Substitutions in an antibody Fv against Alba 2

The target was the DNA/RNA-binding protein Alba 2 from Saccharolobus solfataricus: MTEKLNEIVVRKTKNVEDHVLDVIVLFNQGIDEVILKGTGREISKAVDVYNSLKDRLGDGVQLVNVQTGSEVRDRRRISYILLRLKRVY

The starting Fv, numbered sequentially along each chain (H: for heavy, L: for light, no prefix for target residues), was: VH: EVQLVQSGAEVKKPGSSVKVSCKASGGTISYIDYSWVRQAPGQGLEWMGAIIPKKGYANYAQKFQGRVTITADESTSTAYMELSSLRSEDTAVYYCAREDVFLMSPDYWGQGTLVTVSS VL: NFMLTQPHSVSESPGKTVTISCTRSSGSINIKFLQWYQQRPGSAPTTVIYEGDKLASGVPDRFSGSIDSSSNSASLTISGLKTEDEADYYCQSEPGFFINMIFGGGTKLTVL

The two are predicted to dock like this:
């Protein structure tokens, strides 16, 4: 059994709607799970992307898991969130 | 309000191709998709395919895979549907339809384009 | 892939109520992807119901939609039937992908 996994890093310069479209396109291409990664100030935007997907797709998308953590970037600790999404057929 | 204006009726011979345009005007919708739907005389609605112009992503119904190409030009707000290897069974009214992906707006339909395939 | 099954035709008298059914063959019906279109002869379709039970702009409130999860079906109900309601009606859904429209076969409504 093979599940395709793809990570979308939520970008400051890309709006919520554009990220939502990226996820929808991945699901249409047969990718079963997507991870949304929000880092620092983009954590809120990552949650917004998920909320918009849920509003749009209803039962067609499932939030499977949420992970939090931090990483070092440019000598600073930066918080992040990982939202694991699964399409539902 | 968004208005969709399609190109005019066409008469085509079997084996040729047709390209129908659909120009959107009005509104301020930032994220849209276009679907192409046809209707043969006396028949129901049949989805052919769709495109998300912002992503350049098109998806086609299996029946038309290999014969249909859907494209869009965001600079002119125009979508195109090209159907090749035409047969008499392709005689139909071809509609474009558009939806704002995020506003949950009702779809908008073009006026239809009659394509007649005859020898 | 799934199919949406509608009755071929329905008829009813002016002032009465008619219900048109739409049954999904496999997978669960998703209200977010359930629309109803009206098509009068010689015209493009127009949306009457979107998201299963929401009325499109300009549509009289005697039109209503509903979903029945137990029968895996949707219904379009028109009360106070008028002769102008005579048209073909199509339900439409999607398999959870944004750009894949699946239409029912259509129902011809006759107002006698």

Every structure and outcome here came from a model's prediction, not from an experiment.

The first variant was H:E99L + L:F97I + L:I99S. H:Glu99 had formed a salt bridge with Arg56, L:Phe97 had rested against Asn28, Arg87 and Tyr89, and L:Ile99 against Asn28. Set against the starting design, this was predicted to be an equivalent binder and was not kept. Of the new residues, only L:Ile97 held contacts, with Asn28 and Arg87, so the salt bridge seemed dispensable.

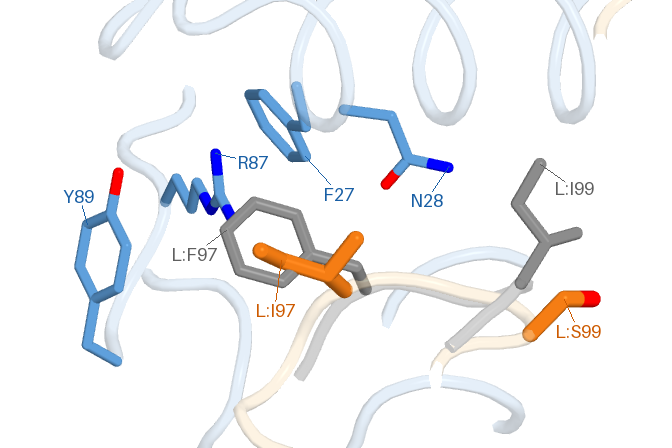
L:F97I + L:I99S near Asn28, Arg87 and Tyr89, with old side chains gray, new ones orange and target residues blue. Only one of the repeated predictions is pictured each time, with dashes for its possible hydrogen bonds; the text follows the consensus of the predictions, so the two can differ.

Next came L:K32R + L:F97L. L:Lys32 had hydrogen-bonded to the Asp55 backbone and touched Leu57, while L:Phe97 lay against Asn28. In the prediction, the pair rendered the binder no more or less sticky, and the start remained the current lead. L:Arg32 kept the hydrogen bond, and L:Leu97 reached the hydrophobic Ile24, Phe27 and Leu57, perhaps offsetting lost heavy-chain bonds to Arg56.

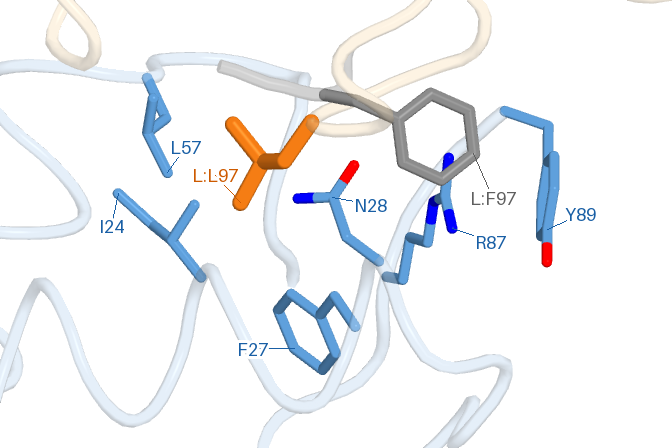
L:F97L among Ile24, Phe27, Asn28 and Leu57.

In H:Y31K + H:I52W + H:E99Q + L:F98E, the first two positions had touched Leu21, the third Arg56 and the fourth Ile24. The model said these substitutions greatly weakened the interface. It gave no reliable pose, though placing charges beside hydrophobic Leu21 and Ile24 was a plausible cost.

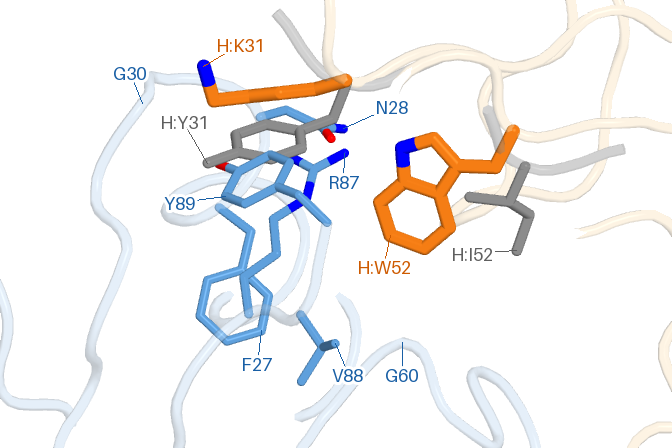
H:Y31K + H:I52W near Phe27, Asn28 and Tyr89, with the old binder overlaid on the new pose.

H:Y31M + H:Y57A + L:F33A + L:F98T replaced aromatic residues whose partners included Leu21, Val25, Leu57 and Ile24, respectively. Against the current lead, the variant was predicted to bind far more weakly. Its placement was uncertain, but losing four rings probably removed much of the hydrophobic packing.

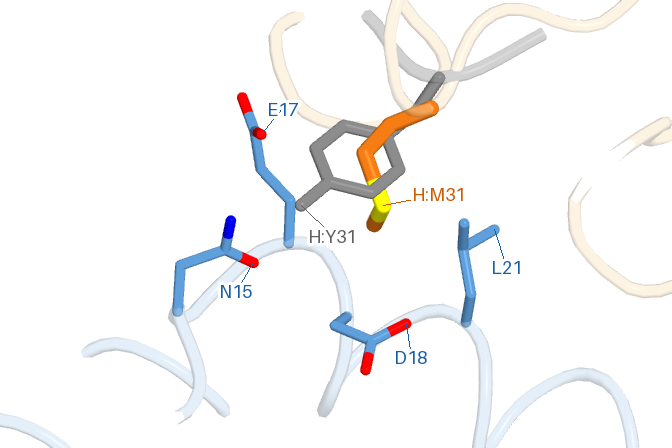
H:Y31M beside Asn15, Glu17, Asp18 and Leu21.

Then came H:K54R + L:G96I + L:F97I + L:I99S. H:Lys54 had leaned on Leu21, L:Gly96 had grazed Leu57, and the other two had met Asn28. As modelled, the binder became far less sticky, with no trustworthy pose. Since L:F97I + L:I99S had been tolerated earlier, suspicion fell on the arginine or on the branched residue replacing a flexible glycine.

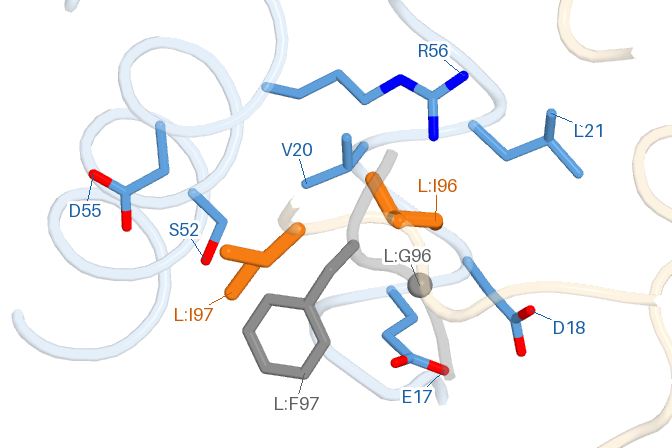
L:G96I + L:F97I near Leu21, Asp55 and Arg56, with the old binder overlaid on the new pose.

H:Y31T + H:E99M + H:M104W + L:F97Y changed a tyrosine hydrogen-bonded to Asn15, two CDR-H3 partners of Arg56, and the ring beside Asn28. The model said interface strength was about unchanged, so the current lead stayed. H:Thr31 and H:Met99 made no lasting contact, but H:Trp104 spanned Ile24 and Arg56, and H:Lys54 paired with Asp18, possibly compensating.

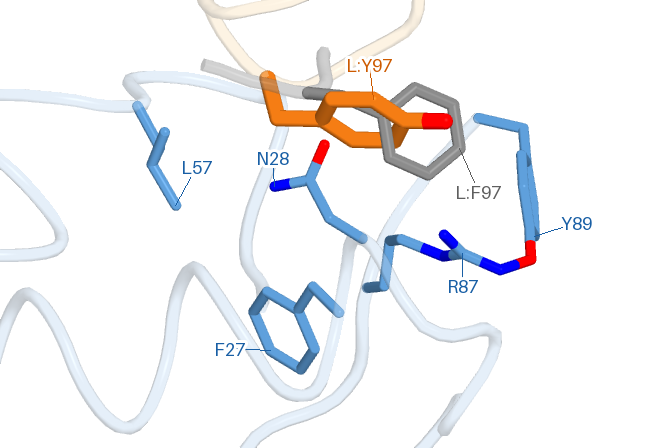
L:F97Y beside Asn28, Arg87 and Tyr89.

H:Y31L + H:E99Y replaced the CDR-H1 ring covering Glu17, Asp18 and Leu21, and the acid paired with Arg56. Compared with the current lead, it was predicted to be probably a weaker binder. Neither new residue engaged the target steadily, and H:Ile52 and H:Lys54 left Leu21, a loss that new backbone bonds to Arg56 may not have repaid.

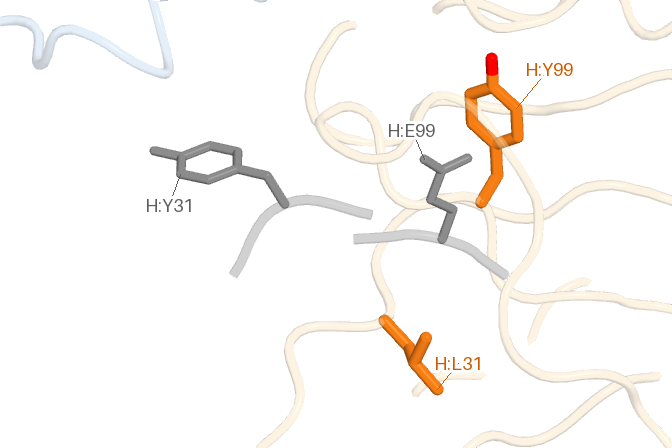
H:Y31L + H:E99Y, with the old binder overlaid on the new pose and no target residue near enough to draw.

In H:F102N + L:K32N + L:F98E, H:Phe102 had covered Glu17, Val20 and Leu21, L:Lys32 had bonded to Asp55, and L:Phe98 had touched Ile24. The computation made this binder far less sticky. Its contacts could not be assigned, but polar side chains were presumably poor replacements for rings on a hydrophobic helix face.

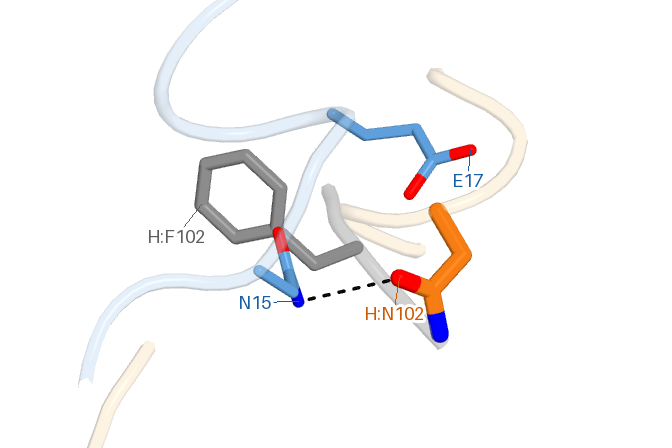
H:F102N near Asn15 and Glu17, with the old binder overlaid on the new pose.

H:K54F + H:E99W + H:M104D altered one neighbor of Leu21 and two of Arg56. The model said the interface was much weaker and settled on no dependable pose. Aspartate might seem a natural partner for arginine, but methionine's nonpolar packing may have mattered more, or the added rings may have fitted badly.

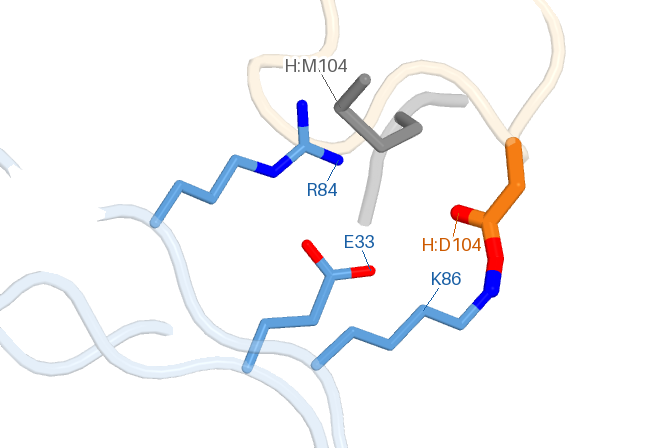
H:M104D near Glu33, Arg84 and Lys86, with the old binder overlaid on the new pose.

Next was H:V101Q + L:F33M + L:F98E. H:Val101 had touched Leu21 and bonded through its backbone to Arg56, while the phenylalanines had met Leu57 and Ile24. Set against the current lead, this was a weaker predicted binder. The pose was unresolved, although added polarity at hydrophobic contacts was again a reasonable suspect.

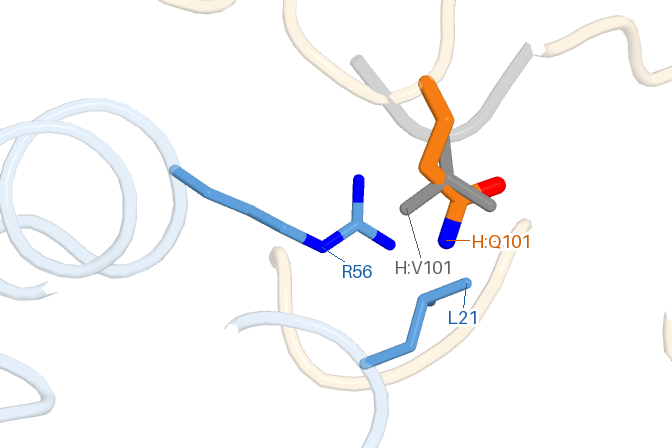
H:V101Q with Leu21 and Arg56.

H:K54H + H:K55Y + L:F33A + L:F98H changed those same phenylalanines and two CDR-H2 lysines lying on Leu21, of which H:Lys55 had formed salt bridges with Asp18 and Asp22. In the prediction, the binder became far less sticky. No clear pose emerged, but losing positive charge opposite those acids, or the ring over Leu57, could have contributed.

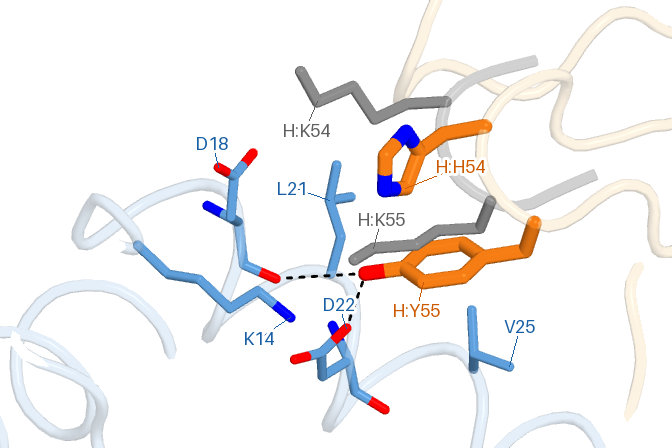
H:K54H + H:K55Y near Asp18, Leu21, Asp22 and Val25.

In H:Y57F + H:A58T + L:I99S, H:Tyr57 had lain against Val25, Asn28 and Gln29 and hydrogen-bonded to the Asn28 backbone. H:Ala58 had no stable contact, and L:Ile99 had touched Asn28. The model said the substitutions strengthened the interface, and this became the current lead. H:Phe57 kept the packing without the hydrogen bond, H:Thr58 stayed out of contact, L:Ser99 only brushed the target, and H:Lys55 lost its bridge to Asp18. The hydroxyl seemed unnecessary, but these contacts did not explain the gain.

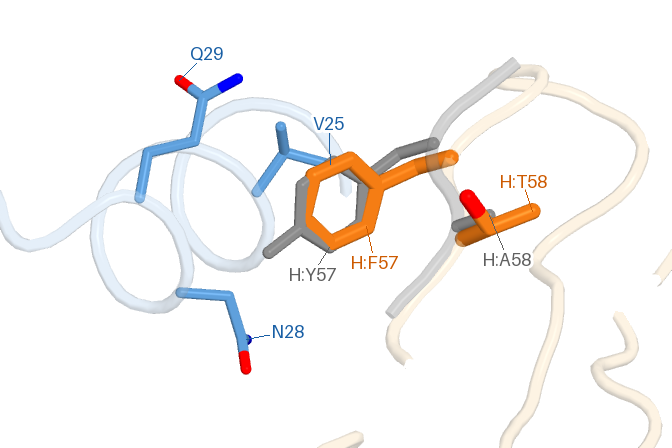
H:Y57F + H:A58T near Val25, Asn28 and Gln29.

On that background came H:K54R + L:L34V + L:F97I + L:F98L. H:Lys54 had grazed Asp18 and Leu21, L:Leu34 had no partner, and L:Phe98 had skimmed Ile24 and Asn28. L:Phe97 by now lay on Ile24, Arg56 and Leu57. The variant was predicted to be an equivalent binder and was set aside. H:Arg54 paired with Asp18 and L:Leu98 met Ile24, Val25 and Asn28, but L:Ile97 lacked the phenylalanine's backbone bond to Asn28, perhaps cancelling those gains.

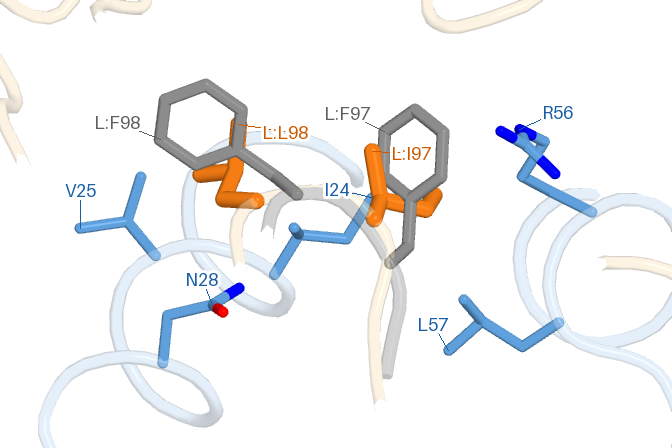
L:F97I + L:F98L among Ile24, Val25, Asn28, Arg56 and Leu57.

H:V101W + L:F98H replaced the valine on Leu21 and the ring skimming Ile24. As computed, the pair left the binder about as sticky and was not kept. H:Trp101 reached Leu21, Ile24 and Arg56 but gave up the backbone bond to Arg56, while L:His98 hydrogen-bonded to Tyr89. It looked like an even trade.

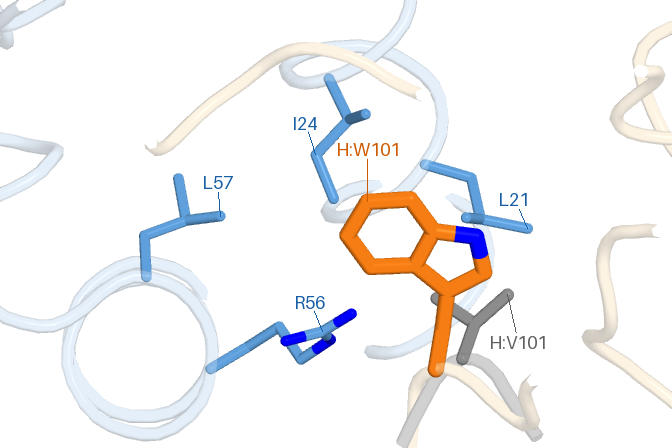
H:V101W among Leu21, Ile24, Arg56 and Leu57.

H:K54R + L:F98L revisited the glancing contacts near Asp18 and Ile24. The model said this pair strengthened the interface, making it the current lead. H:Arg54 formed a salt bridge with Asp18 and leaned on Leu21, while the L:Leu98 backbone bonded to Asn28. Arginine's reach plausibly suited the acid, though neither substitution was tested alone. The comparison also suggested that L:L34V, L:F97I or both had earlier masked the benefit.

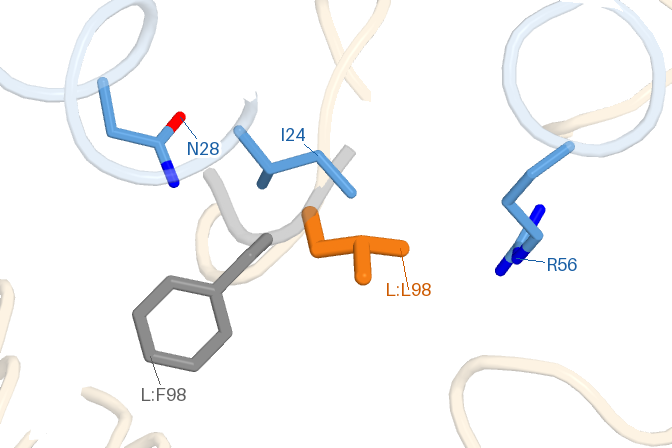
L:F98L with Ile24, Asn28 and Arg56.

In H:D33Y + H:E99G + H:S105E + L:D53S, only H:Glu99 had held a steady contact, its salt bridge with Arg56. Set against the current lead, the variant was predicted to be a far stronger binder and took its place. None of the new residues held onto the target, but the H:Asp100 backbone bonded to Arg56 and L:Phe97 gained Leu57, while H:Ile52 left Leu21 and H:Tyr31 lost a bond to Asp18. Glycine may have let CDR-H3 resettle, or reduced negative charge may have suited the target's acidic patch. The contacts alone did not explain so large a gain.

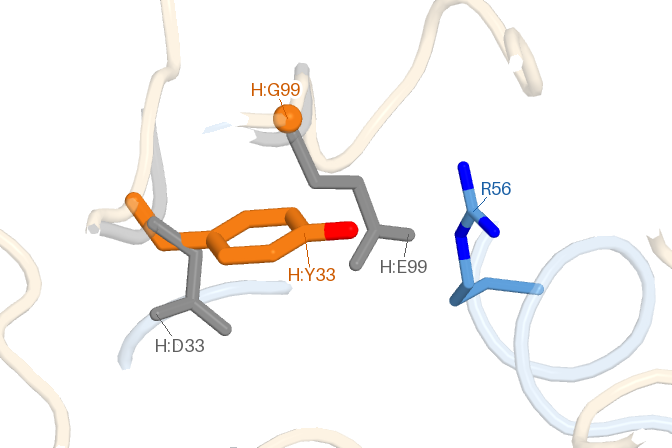
H:D33Y + H:E99G with Arg56.

Then came L:L55R + L:G96L + L:F97L. L:Leu55 had no partner, L:Gly96 had grazed Arg87, and L:Phe97 had covered Ile24, Arg56 and Leu57. In the prediction, these rendered the binder less sticky. L:Arg55 found no partner either, and L:Leu96 met Phe27, Asn28, Leu57 and Arg87. However, L:Leu97 missed Ile24, and H:Tyr31 and H:Phe102 left Leu21, suggesting that new bulk in CDR-L3 disturbed packing elsewhere.

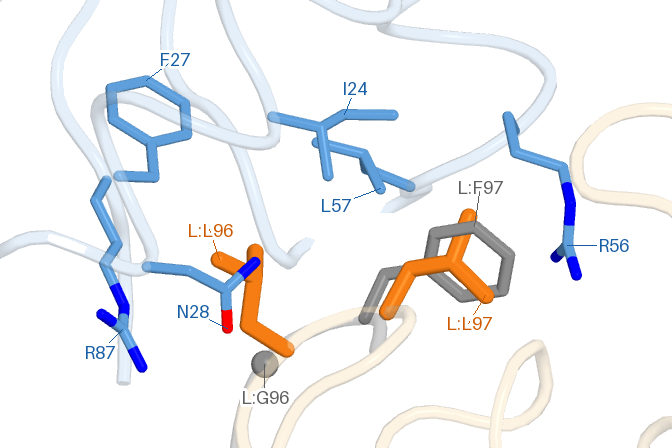
L:G96L + L:F97L among Ile24, Phe27, Asn28, Leu57 and Arg87.

In H:F57Y + H:L103Q + H:M104T + L:E51D, H:Phe57 had rested on Val25 and Asn28. The others had surrounded Arg56, with H:Leu103 brushing it, H:Met104 lying against it and Asp55, and L:Glu51 forming a salt bridge. The model said the interface weakened. H:Tyr57 packed as before and H:Gln103 hydrogen-bonded to Arg56, but H:Thr104 lost contact and L:Asp51 lost the bridge, probably because both were too short.

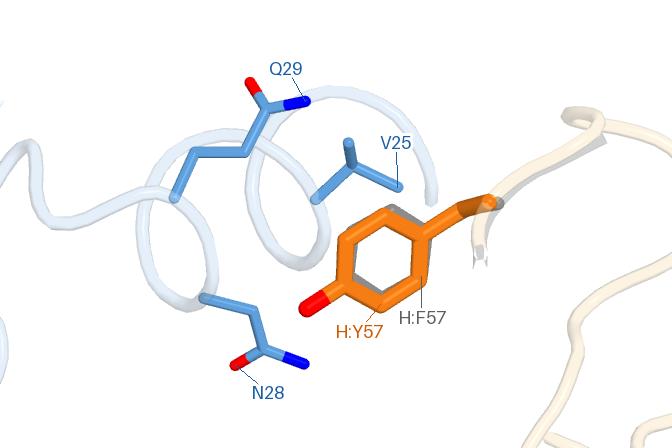
H:F57Y beside Val25, Asn28 and Gln29.

L:P95A + L:G96L + L:F97L changed a proline grazing Val88 and Tyr89, the glycine near Arg87 and the ring on Ile24, Arg56 and Leu57. Against the current lead, it was predicted to bind more weakly. L:Leu96 again packed broadly, but L:Leu97 missed Ile24 and Leu57, and H:Asp100 lost its bond to Arg56. Both variants carrying these two leucines lost that bond, pointing to the shared pair as the likely cause.

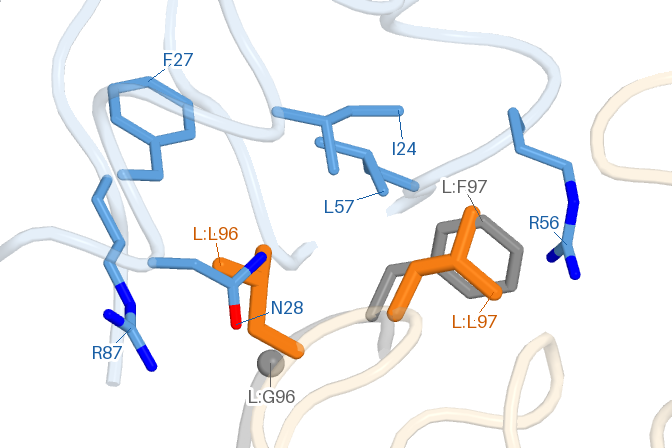
L:G96L + L:F97L with Ile24, Asn28, Arg56, Leu57 and Arg87.

The best design overall carried H:D33Y + H:K54R + H:Y57F + H:A58T + H:E99G + H:S105E + L:D53S + L:F98L + L:I99S. It had a confidently modelled interface and was predicted to bind far more strongly than the start. Its sequence was: VH: EVQLVQSGAEVKKPGSSVKVSCKASGGTISYIYYSWVRQAPGQGLEWMGAIIPRKGFTNYAQKFQGRVTITADESTSTAYMELSSLRSEDTAVYYCARGDVFLMEPDYWGQGTLVTVSS VL: NFMLTQPHSVSESPGKTVTISCTRSSGSINIKFLQWYQQRPGSAPTTVIYEGSKLASGVPDRFSGSIDSSSNSASLTISGLKTEDEADYYCQSEPGFLSNMIFGGGTKLTVL

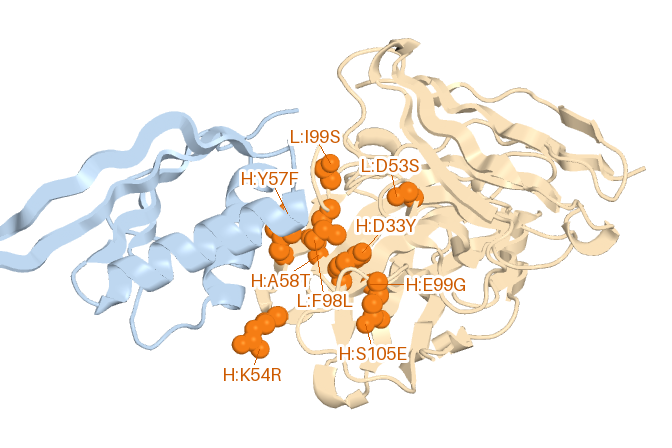
The whole final complex, with the target pale blue, the binder pale orange and side chains that differ from the start as orange spheres.

So what did this target want? The predictions favored hydrophobic cover for its helices: H:Tyr31, H:Val101 and H:Phe102 around Leu21, H:Phe57 on Val25, L:Phe33 on Leu57, and L:Phe97 across Ile24 and Leu57. They favored long basic side chains at the acidic edge, with H:Arg54 facing Asp18 and H:Lys55 facing Asp22. Around Arg56, they favored a large nonpolar residue such as H:Met104, an acid with the reach of L:Glu51, and backbone hydrogen bonds from CDR-H3. The best design did without the original H:Glu99 salt bridge and had glycine there.

The predictions disfavored variants that put bulk at L:Gly96, placed glutamate at L:98, removed the L:Phe33 ring, or made H:104 short and polar. Every substitution came with others, so each of these preferences remained an inference. Extra contacts at one position did not ensure stronger predicted binding, and the largest computed gain came from new residues that made no steady contact with the target at all.